The target is a TY-Chap N-terminal domain-containing protein from Actinomycetes: MSEWAEFGRDLTEALRDVADRVFLIVFLPANPKVYVQFAGGQHEVEAQAAGPEVVPWADVSGMTEAGWVPPSGFDPPNWTFTLPVPALTAEYAALAQRCVVALRDVYQVSDPRGLVYKAWREGEWPAAAESWSDERIATRDVGENPLEMRWLKIPPAQG

The starting binder is a nanobody: QVQLQESGGGLVQAGGSLRLSCAGSGRNIDEYSNAWFRQAPGKEREFVSSIRGYTGKTVYRDSVKGRFTIARDNAANAVYLQMNSLKPEDTAVYYCAADDYSDLALYWGQGTQVTVSS

Here is the predicted structure of the unmutated complex.
Amino acid sequence: MSEWAEFGRDLTEALRDVADRVFLIVFLPANPKVYVQFAGGQHEVEAQAAGPEVVPWADVSGMTEAGWVPPSGFDPPNWTFTLPVPALTAEYAALAQRCVVALRDVYQVSDPRGLVYKAWREGEWPAAAESWSDERIATRDVGENPLEMRWLKIPPAQG
Amino acid sequence: QVQLQESGGGLVQAGGSLRLSCAGSGRNIDEYSNAWFRQAPGKEREFVSSIRGYTGKTVYRDSVKGRFTIARDNAANAVYLQMNSLKPEDTAVYYCAADDYSDLALYWGQGTQVTVSS
């Protein structure tokens, strides 16, 4: 099995763990402008890949073909894909493959073993319609950092 | 650890504007999320607005949406709450909070009084 096929399978499983308020960044420390990143919400996983302003040297024709939504409105403007959850295993695998295409084919990362990750879960804040008592504030989910992505074989970033 | 200092409160007529500031020290503001809470006399503390450190995403309590704007200034290491179209029911002590995801601790400022007269 190729190193990229193994990375893609590991990322497929890791994306299931990108739950509400979880953030995951996979990047190349030798060139940290090269990244894919994920933000978990209650009903979706938002994926981003470094856009043309971040990696202007990359040939982006493969990004649209792989199903990435072209950059707009964000700062920096990145390629995006939103995966509604709950999702099928095949849908997580398709998102992981979009990330493999971005990293391997567009950004020309030759070896996924050079990649590292950062992950964390942020603490709770109230929703727009909620009022929290002082007791609820004191018992809120405080989050977790660093968050171990148990399925990823690439190492967590130092520091 | 994060230390927070609020400023900008005061007395203002209904329909007026104020800008609250929350200056952070110890760590850069991109290392934590910020929120504003407020507490009126005899009431529990209530959420007003938040801004996430990593994504910059904002949330507003429904009653202030469209009137209040939370923003960060990385150069000043500060968070602001621009309050427009103020109403008497906005009268409260306003507290800045920081959720420092590096040490998983919630930090509070001392509060600043906002009084909106009719």
């Amino acid at each position: 099995m190729s190193e990229w096929a193994e990375f893609g399978r590991d990322l497929t499983e890791a994306l299931r763990d990108v739950a509400d308020r979880v953030f995951l960044i996979v990047f190349l420390p030798a060139n940290p402008k090269v990244y894919v990143q994920f933000a978990g919400g209650q009903h979706e996983v938002e994926a981003q890949a470094a856009g043309p302003e971040v990696v202007p040297w990359a040939d982006v024709s493969g990004m649209t073909e792989a199903g990435w939504v072209p950059p707009s409105g964000f700062d920096p403007p990145n390629w995006t894909f939103t995966l509604p959850v709950p999702a099928l295993t095949a849908e997580y695998a398709a998102l992981a493959q979009r990330c493999v295409v971005a990293l391997r084919d567009v950004y020309q990362v030759s070896d996924p073993r050079g990649l590292v990750y950062k992950a964390w879960r942020e603490g709770e804040w109230p929703a727009a319609a909620e009022s929290w008592s002082d007791e609820r504030i004191a018992t809120r989910d405080v989050g977790e950092n660093p968050l171990e992505m148990r399925w990823l074989k690439i190492p967590p970033a130092q520091g | 650890q994060v230390q927070l200092q609020e400023s900008g409160g005061g007395l203002v007529q209904a329909g007026g504007s104020l800008r609250l500031s929350c200056a952070g020290s110890g760590r850069n503001i991109d290392e934590y999320s910020n929120a504003w809470f407020r507490q009126a006399p005899g009431k529990e503390r209530e959420f007003v607005s938040s801004i996430r450190g990593y994504t910059g995403k904002t949330v507003y309590r429904d009653s202030v949406k469209g009137r209040f704007t939370i923003a960060r200034d990385n150069a000043a290491n500060a968070v602001y709450l621009q309050m427009n179209s103020l109403k008497p029911e906005d009268t409260a002590v306003y507290y800045c909070a920081a959720d420092d995801y590096s040490d998983l601790a919630l930090y509070w400022g001392q509060g600043t009084q906002v009084t909106v007269s009719s």

The target site includes a strand surface bearing Phe23, Gln37, Glu46 and Trp120, and a long, mostly looped stretch from Glu122 to Asn145. Substitutions always refer to the binder, and both chains are numbered sequentially, not by an antibody scheme. Every structure and outcome here is computed, and none is measured.

## Trial 1: position 53

Gly53 in CDR2 only grazes target Glu122. Where does p.Gly53Ala land relative to the starting design?

It is predicted to land above it and becomes the current lead. The new methyl group rests against target Phe23, probably adding a small hydrophobic contact. Framework contacts also shift, so the gain may not be purely local.

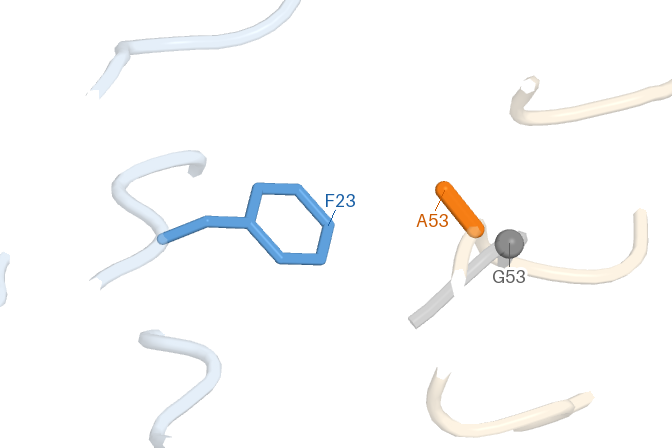
The p.Gly53Ala substitution beside target Phe23, with the old binder overlaid on the new pose (old side chain gray, new orange, target blue). The close-ups each come from a single predicted structure, whose polar contacts are dashed; some don't hold up in repeat predictions, and the text doesn't count them.

## Trial 2: positions 34 and 102

Asn34 in CDR1 has no stable partner, and Ser102 in CDR3 brushes target Asn145. What is the binding outcome of p.Asn34Met + p.Ser102Glu?

An improvement is predicted, and both are carried forward. Met34 only skims target Trp125, and Glu102 remains at the edge of target Asn145. These faint contacts do not explain the gain, and neither substitution can be credited alone.

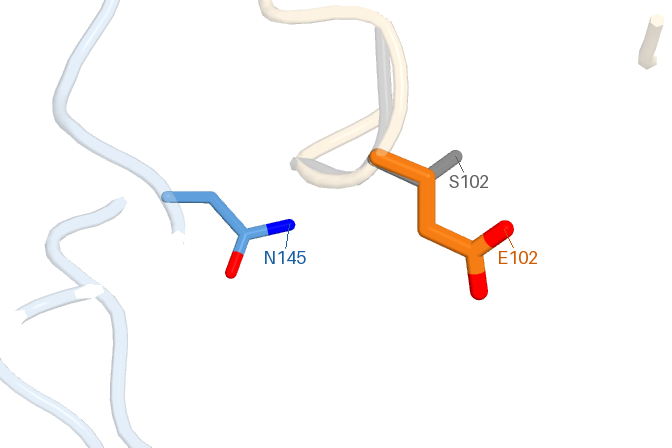
The p.Ser102Glu substitution beside target Asn145.

## Trial 3: positions 33 and 106

Ser33 in CDR1 hydrogen-bonds to target Glu122 and lies against Trp125, while Leu106 in CDR3 contacts target Trp125 and Arg140. Does predicted binding fall after p.Ser33Leu + p.Leu106Ala?

Yes, steeply, and the current lead stands. Leu33 touches the same partners but has no hydroxyl for the hydrogen bond, and Ala106 no longer reaches target Arg140. Either loss could be responsible.

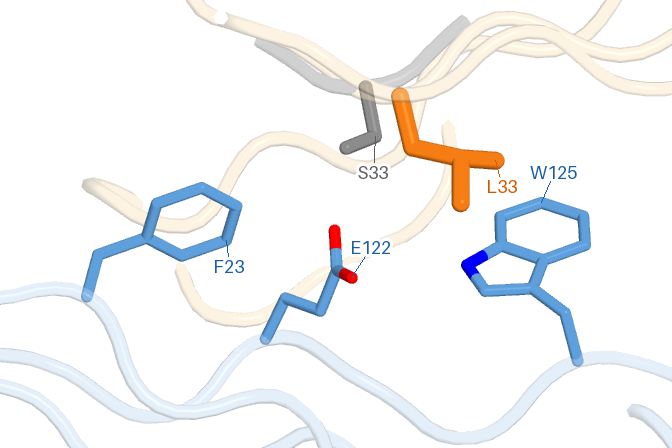
The p.Ser33Leu substitution with target Phe23, Glu122 and Trp125.

## Trial 4: positions 55 and 57

In CDR2, Thr55 leans on target Glu46, and Lys57 forms a salt bridge with it. Where does p.Thr55Ile + p.Lys57Ser land relative to the current lead?

It is predicted to land above it and takes over as lead. Ile55 spreads across target Gln37, Phe38, Ala39, Glu46 and Gln48, with a backbone hydrogen bond to Gln48. Ser57 hydrogen-bonds to target Glu46, which gains a salt bridge from binder Arg52. The pair plausibly broadens the packing while keeping that acid satisfied.

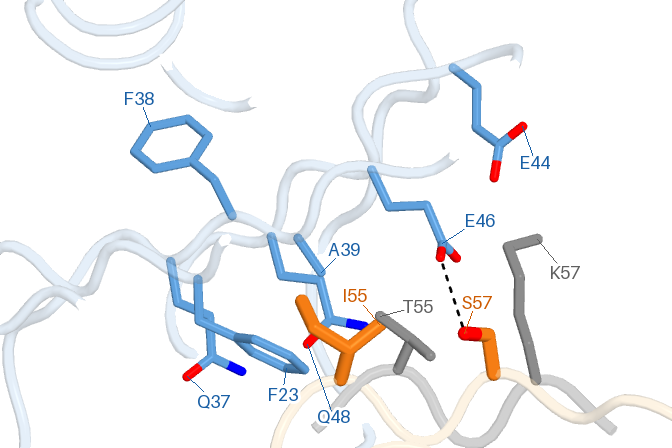
The p.Thr55Ile + p.Lys57Ser pair with target Gln37, Phe38, Ala39, Glu46 and Gln48.

## Trial 5: position 102

Glu102 makes only glancing contact with target Asn145. What does p.Glu102Arg do to binding?

No meaningful shift is predicted, so Glu102 stays. Arg102 sits near the similarly charged target Lys118 without evident cost, suggesting that charge matters little at this peripheral position.

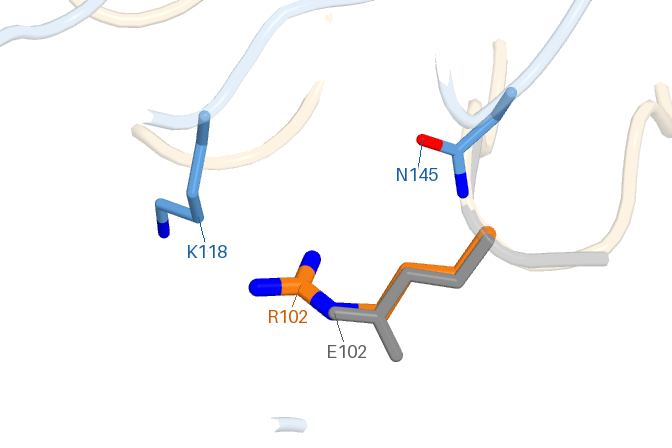
The p.Glu102Arg substitution with target Lys118 and Asn145.

## Trial 6: positions 55 and 101

Ile55 covers the target strands around Ala39. Tyr101 in CDR3 lies against target Lys118, Trp120 and Asn145, hydrogen-bonding to Lys118 and, through its backbone, to Asn145. Does predicted binding drop with p.Ile55Leu + p.Tyr101Arg?

No, it stays about level, and the current lead is retained. Leu55 preserves the isoleucine's contacts and adds target Phe23. Arg101 loses target Lys118 but still holds Trp120 and Asn145. Both may be adequate replacements, or their effects may cancel.

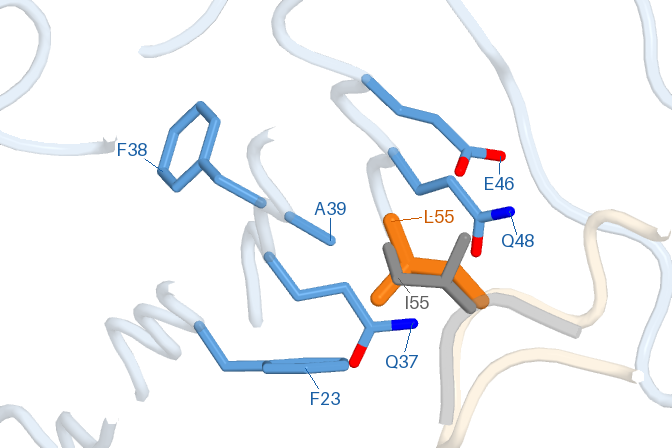
The p.Ile55Leu substitution with target Phe23, Gln37, Phe38, Ala39, Glu46 and Gln48.

## Trial 7: positions 59 and 99

Val59 in CDR2 hardly meets target Ala128. Asp99 in CDR3, though near the acidic target Glu122, forms a salt bridge with target Arg140, hydrogen-bonds to the Gly123 backbone and contacts Trp125. How does p.Val59Tyr + p.Asp99Gly compare with the current lead?

It is predicted to fall far below and is dropped. Tyr59 gains a hydrogen bond to target Glu46, but Gly99 merely brushes target Trp125. Losing the carboxylate is the likelier cause, although it is not tested alone.

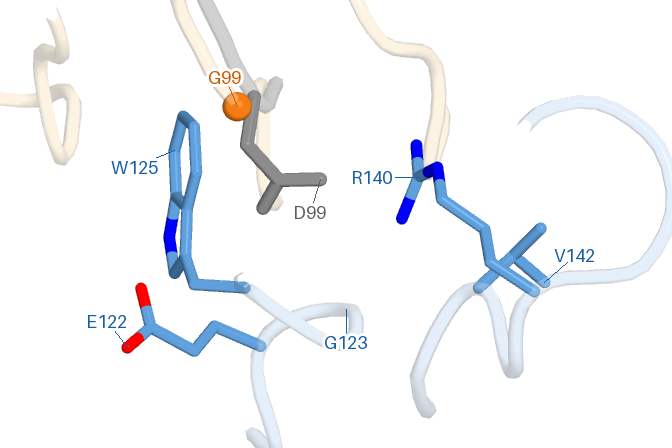
The p.Asp99Gly substitution with target Glu122, Gly123, Trp125 and Arg140.

## Trial 8: positions 33 and 57

Ser33 hydrogen-bonds to target Glu122, and Ser57 to target Glu46. What is the binding outcome of p.Ser33Lys + p.Ser57Asn?

A large reduction is predicted, so both serines stay. Lys33 contacts only target Trp125, Asn57 scarcely touches target Glu46, and binder Arg52 loses its bridge to that acid. The larger side chains may disrupt this polar network, though the pair does not reveal which matters more.

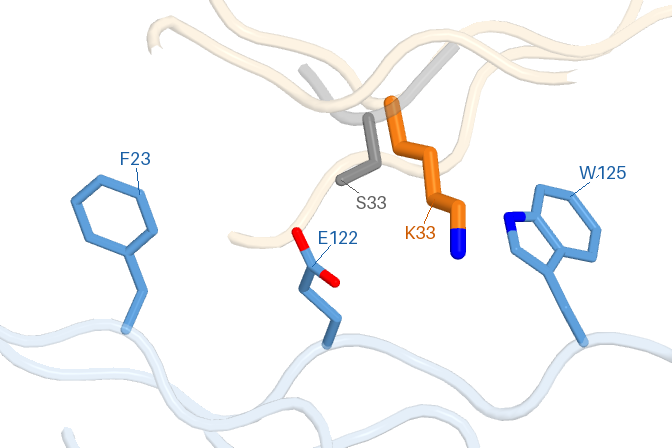
The p.Ser33Lys substitution with target Phe23, Glu122 and Trp125.

## Trial 9: positions 57 and 104

Ser57 bonds to target Glu46, while Leu104 in CDR3 lies along target Val142, Gly143 and Glu144. Does predicted binding go down after p.Ser57Ala + p.Leu104Ser?

Yes, sharply, and neither is kept. Ala57 has no lasting contact, the bridge from binder Arg52 to target Glu46 disappears, and Ser104 reaches only target Val142. Lost hydrogen bonding and lost hydrophobic surface could both contribute.

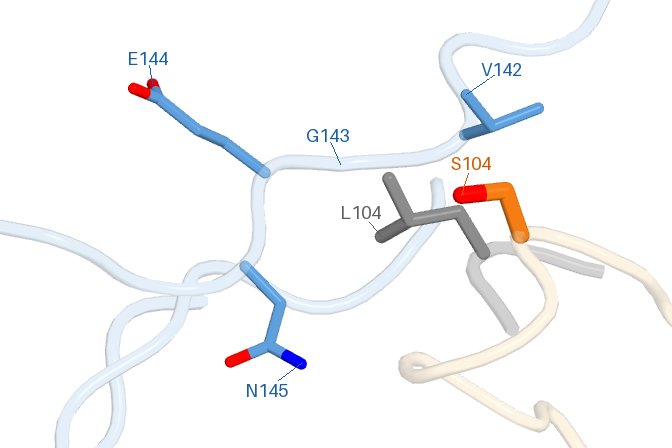
The p.Leu104Ser substitution beside target Val142, Gly143, Glu144 and Asn145.

## Trial 10: positions 54 and 56

In CDR2, Tyr54 rests on target Ile25 and Trp120, and Gly56 grazes target Pro76. Where does p.Tyr54Leu + p.Gly56Lys land?

It is predicted to land below the current lead and is set aside. Leu54 keeps the tyrosine's partners and adds target Gln37, while Lys56 makes only marginal contacts. Binder Ile55 loses target Gln37 and Phe38, and binder Arg52 loses its bridge to target Glu46, suggesting that the pair displaces CDR2.

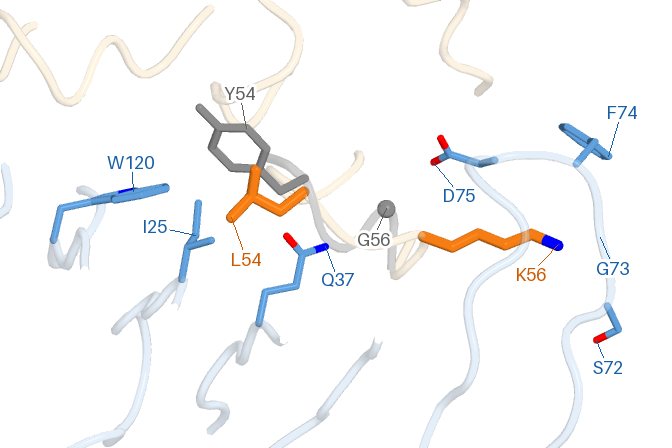
The p.Tyr54Leu + p.Gly56Lys pair with target Ile25, Gln37, Gly73, Phe74 and Trp120.

## Trial 11: position 56

Gly56 has only its slight contact with target Pro76. What does p.Gly56Thr do to binding?

A large reduction is predicted, and Gly56 stays. Thr56 meets target Phe74, but binder Arg52 and Ser57 lose their bonds to target Glu46, and binder Ile55 loses its backbone bond to target Gln48. Together with the lysine variant, this suggests that the loop relies on glycine's small size or backbone freedom.

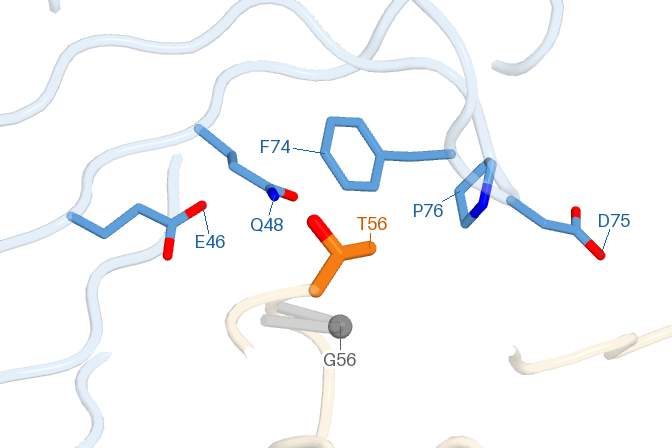
The p.Gly56Thr substitution with target Glu46, Gln48, Phe74 and Pro76.

## Trial 12: position 104

Leu104 spans target Val142, Gly143 and Glu144. Does p.Leu104Val weaken predicted binding?

Yes, and the current lead stands. Val104 falls short of target Glu144, and binder Tyr101 loses its hydrogen bond to target Lys118. Valine is also hydrophobic, so reach and shape probably matter here too.

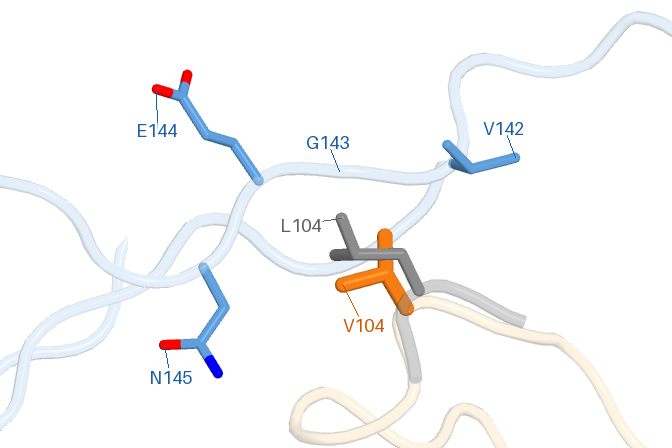
The p.Leu104Val substitution beside target Val142, Gly143, Glu144 and Asn145.

## Trial 13: position 101

Tyr101 engages target Lys118, Trp120 and Asn145. Where does p.Tyr101Asp land relative to the current lead?

It is predicted to land below, so Tyr101 remains. Asp101 still touches target Trp120 and adds a hydrogen bond to Asn145, but forms no salt bridge with Lys118. The arginine variant also loses that lysine yet holds level, so reduced bulk or the negative charge is the likelier problem.

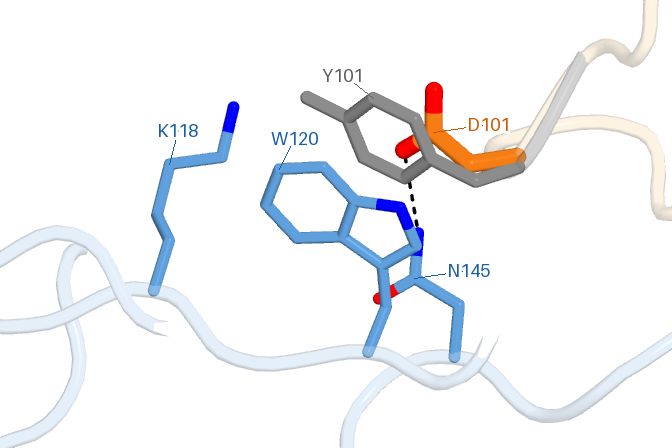
The p.Tyr101Asp substitution with target Lys118, Trp120 and Asn145.

## Trial 14: positions 104 and 106

Leu104 covers target Val142 to Glu144, and Leu106 contacts target Trp125 and Arg140. What is the binding outcome of p.Leu104Pro + p.Leu106Asp?

A large reduction is predicted, and the pair is discarded. The variant cannot be placed reliably on the target, so its contacts are unknown. Proline may distort CDR3, and aspartate would put a charge where a hydrophobic side chain sat.

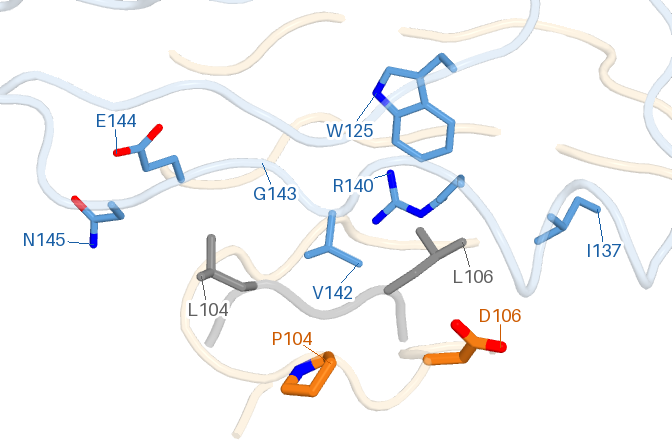
The p.Leu104Pro + p.Leu106Asp variant overlaid on the earlier design's pose, with target Trp125, Arg140 and Val142 to Asn145.

## Trial 15: position 33

Ser33 bonds to target Glu122 and lies against Trp125. Does predicted binding decline with p.Ser33Lys alone?

Yes, greatly, and Ser33 stays. Lys33 forms a salt bridge with target Glu122, but binder Arg52 loses target Phe23 and its bridge to Glu46. The longer side chain probably crowds its surroundings, which would also fit the leucine variant. This substitution could by itself account for the loss in trial 8.

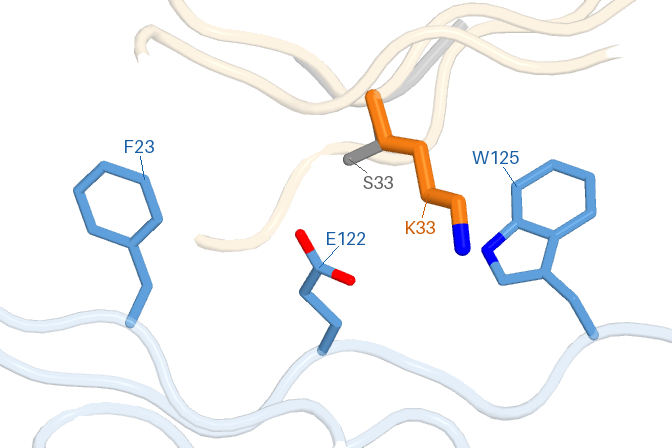
The p.Ser33Lys substitution with target Phe23, Glu122 and Trp125.

## The resulting design

The best design comes from trial 4 and carries p.Asn34Met + p.Gly53Ala + p.Thr55Ile + p.Lys57Ser + p.Ser102Glu. It is predicted to bind far better than the start, with a confidently modelled interface.

Its sequence is: QVQLQESGGGLVQAGGSLRLSCAGSGRNIDEYSMAWFRQAPGKEREFVSSIRAYIGSTVYRDSVKGRFTIARDNAANAVYLQMNSLKPEDTAVYYCAADDYEDLALYWGQGTQVTVSS

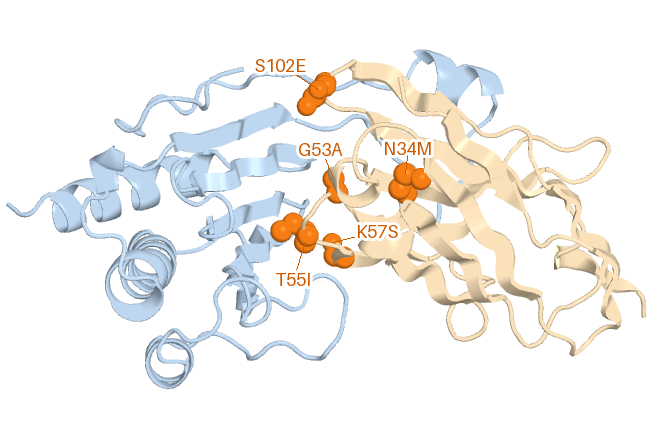
The final complex, with the target pale blue, the binder pale orange and side chains that differ from the start as orange spheres.

## What this target wants

On the target's strands, the predictions favor a CDR2 with alanine at 53, a bulky aliphatic residue such as isoleucine or leucine at 55, and glycine at 56. Binder Arg52 and Ser57 together hold target Glu46, although the evidence for positions 55 and 57 comes only from paired substitutions.

Around target Trp125, they favor a small hydrogen-bonding residue at binder position 33, and probably aspartate at 99 and leucine at 106, both facing target Arg140. Position 104 does best with leucine along the target's Val142 loop, and 101 appears to need a large side chain against target Trp120. Position 102 tolerates either charge.

The predictions argue against enlarging positions 33 or 56, shortening 104, or placing aspartate at 101. A new contact, even a salt bridge, appears to be a poor trade when it unsettles the bonds around target Glu46.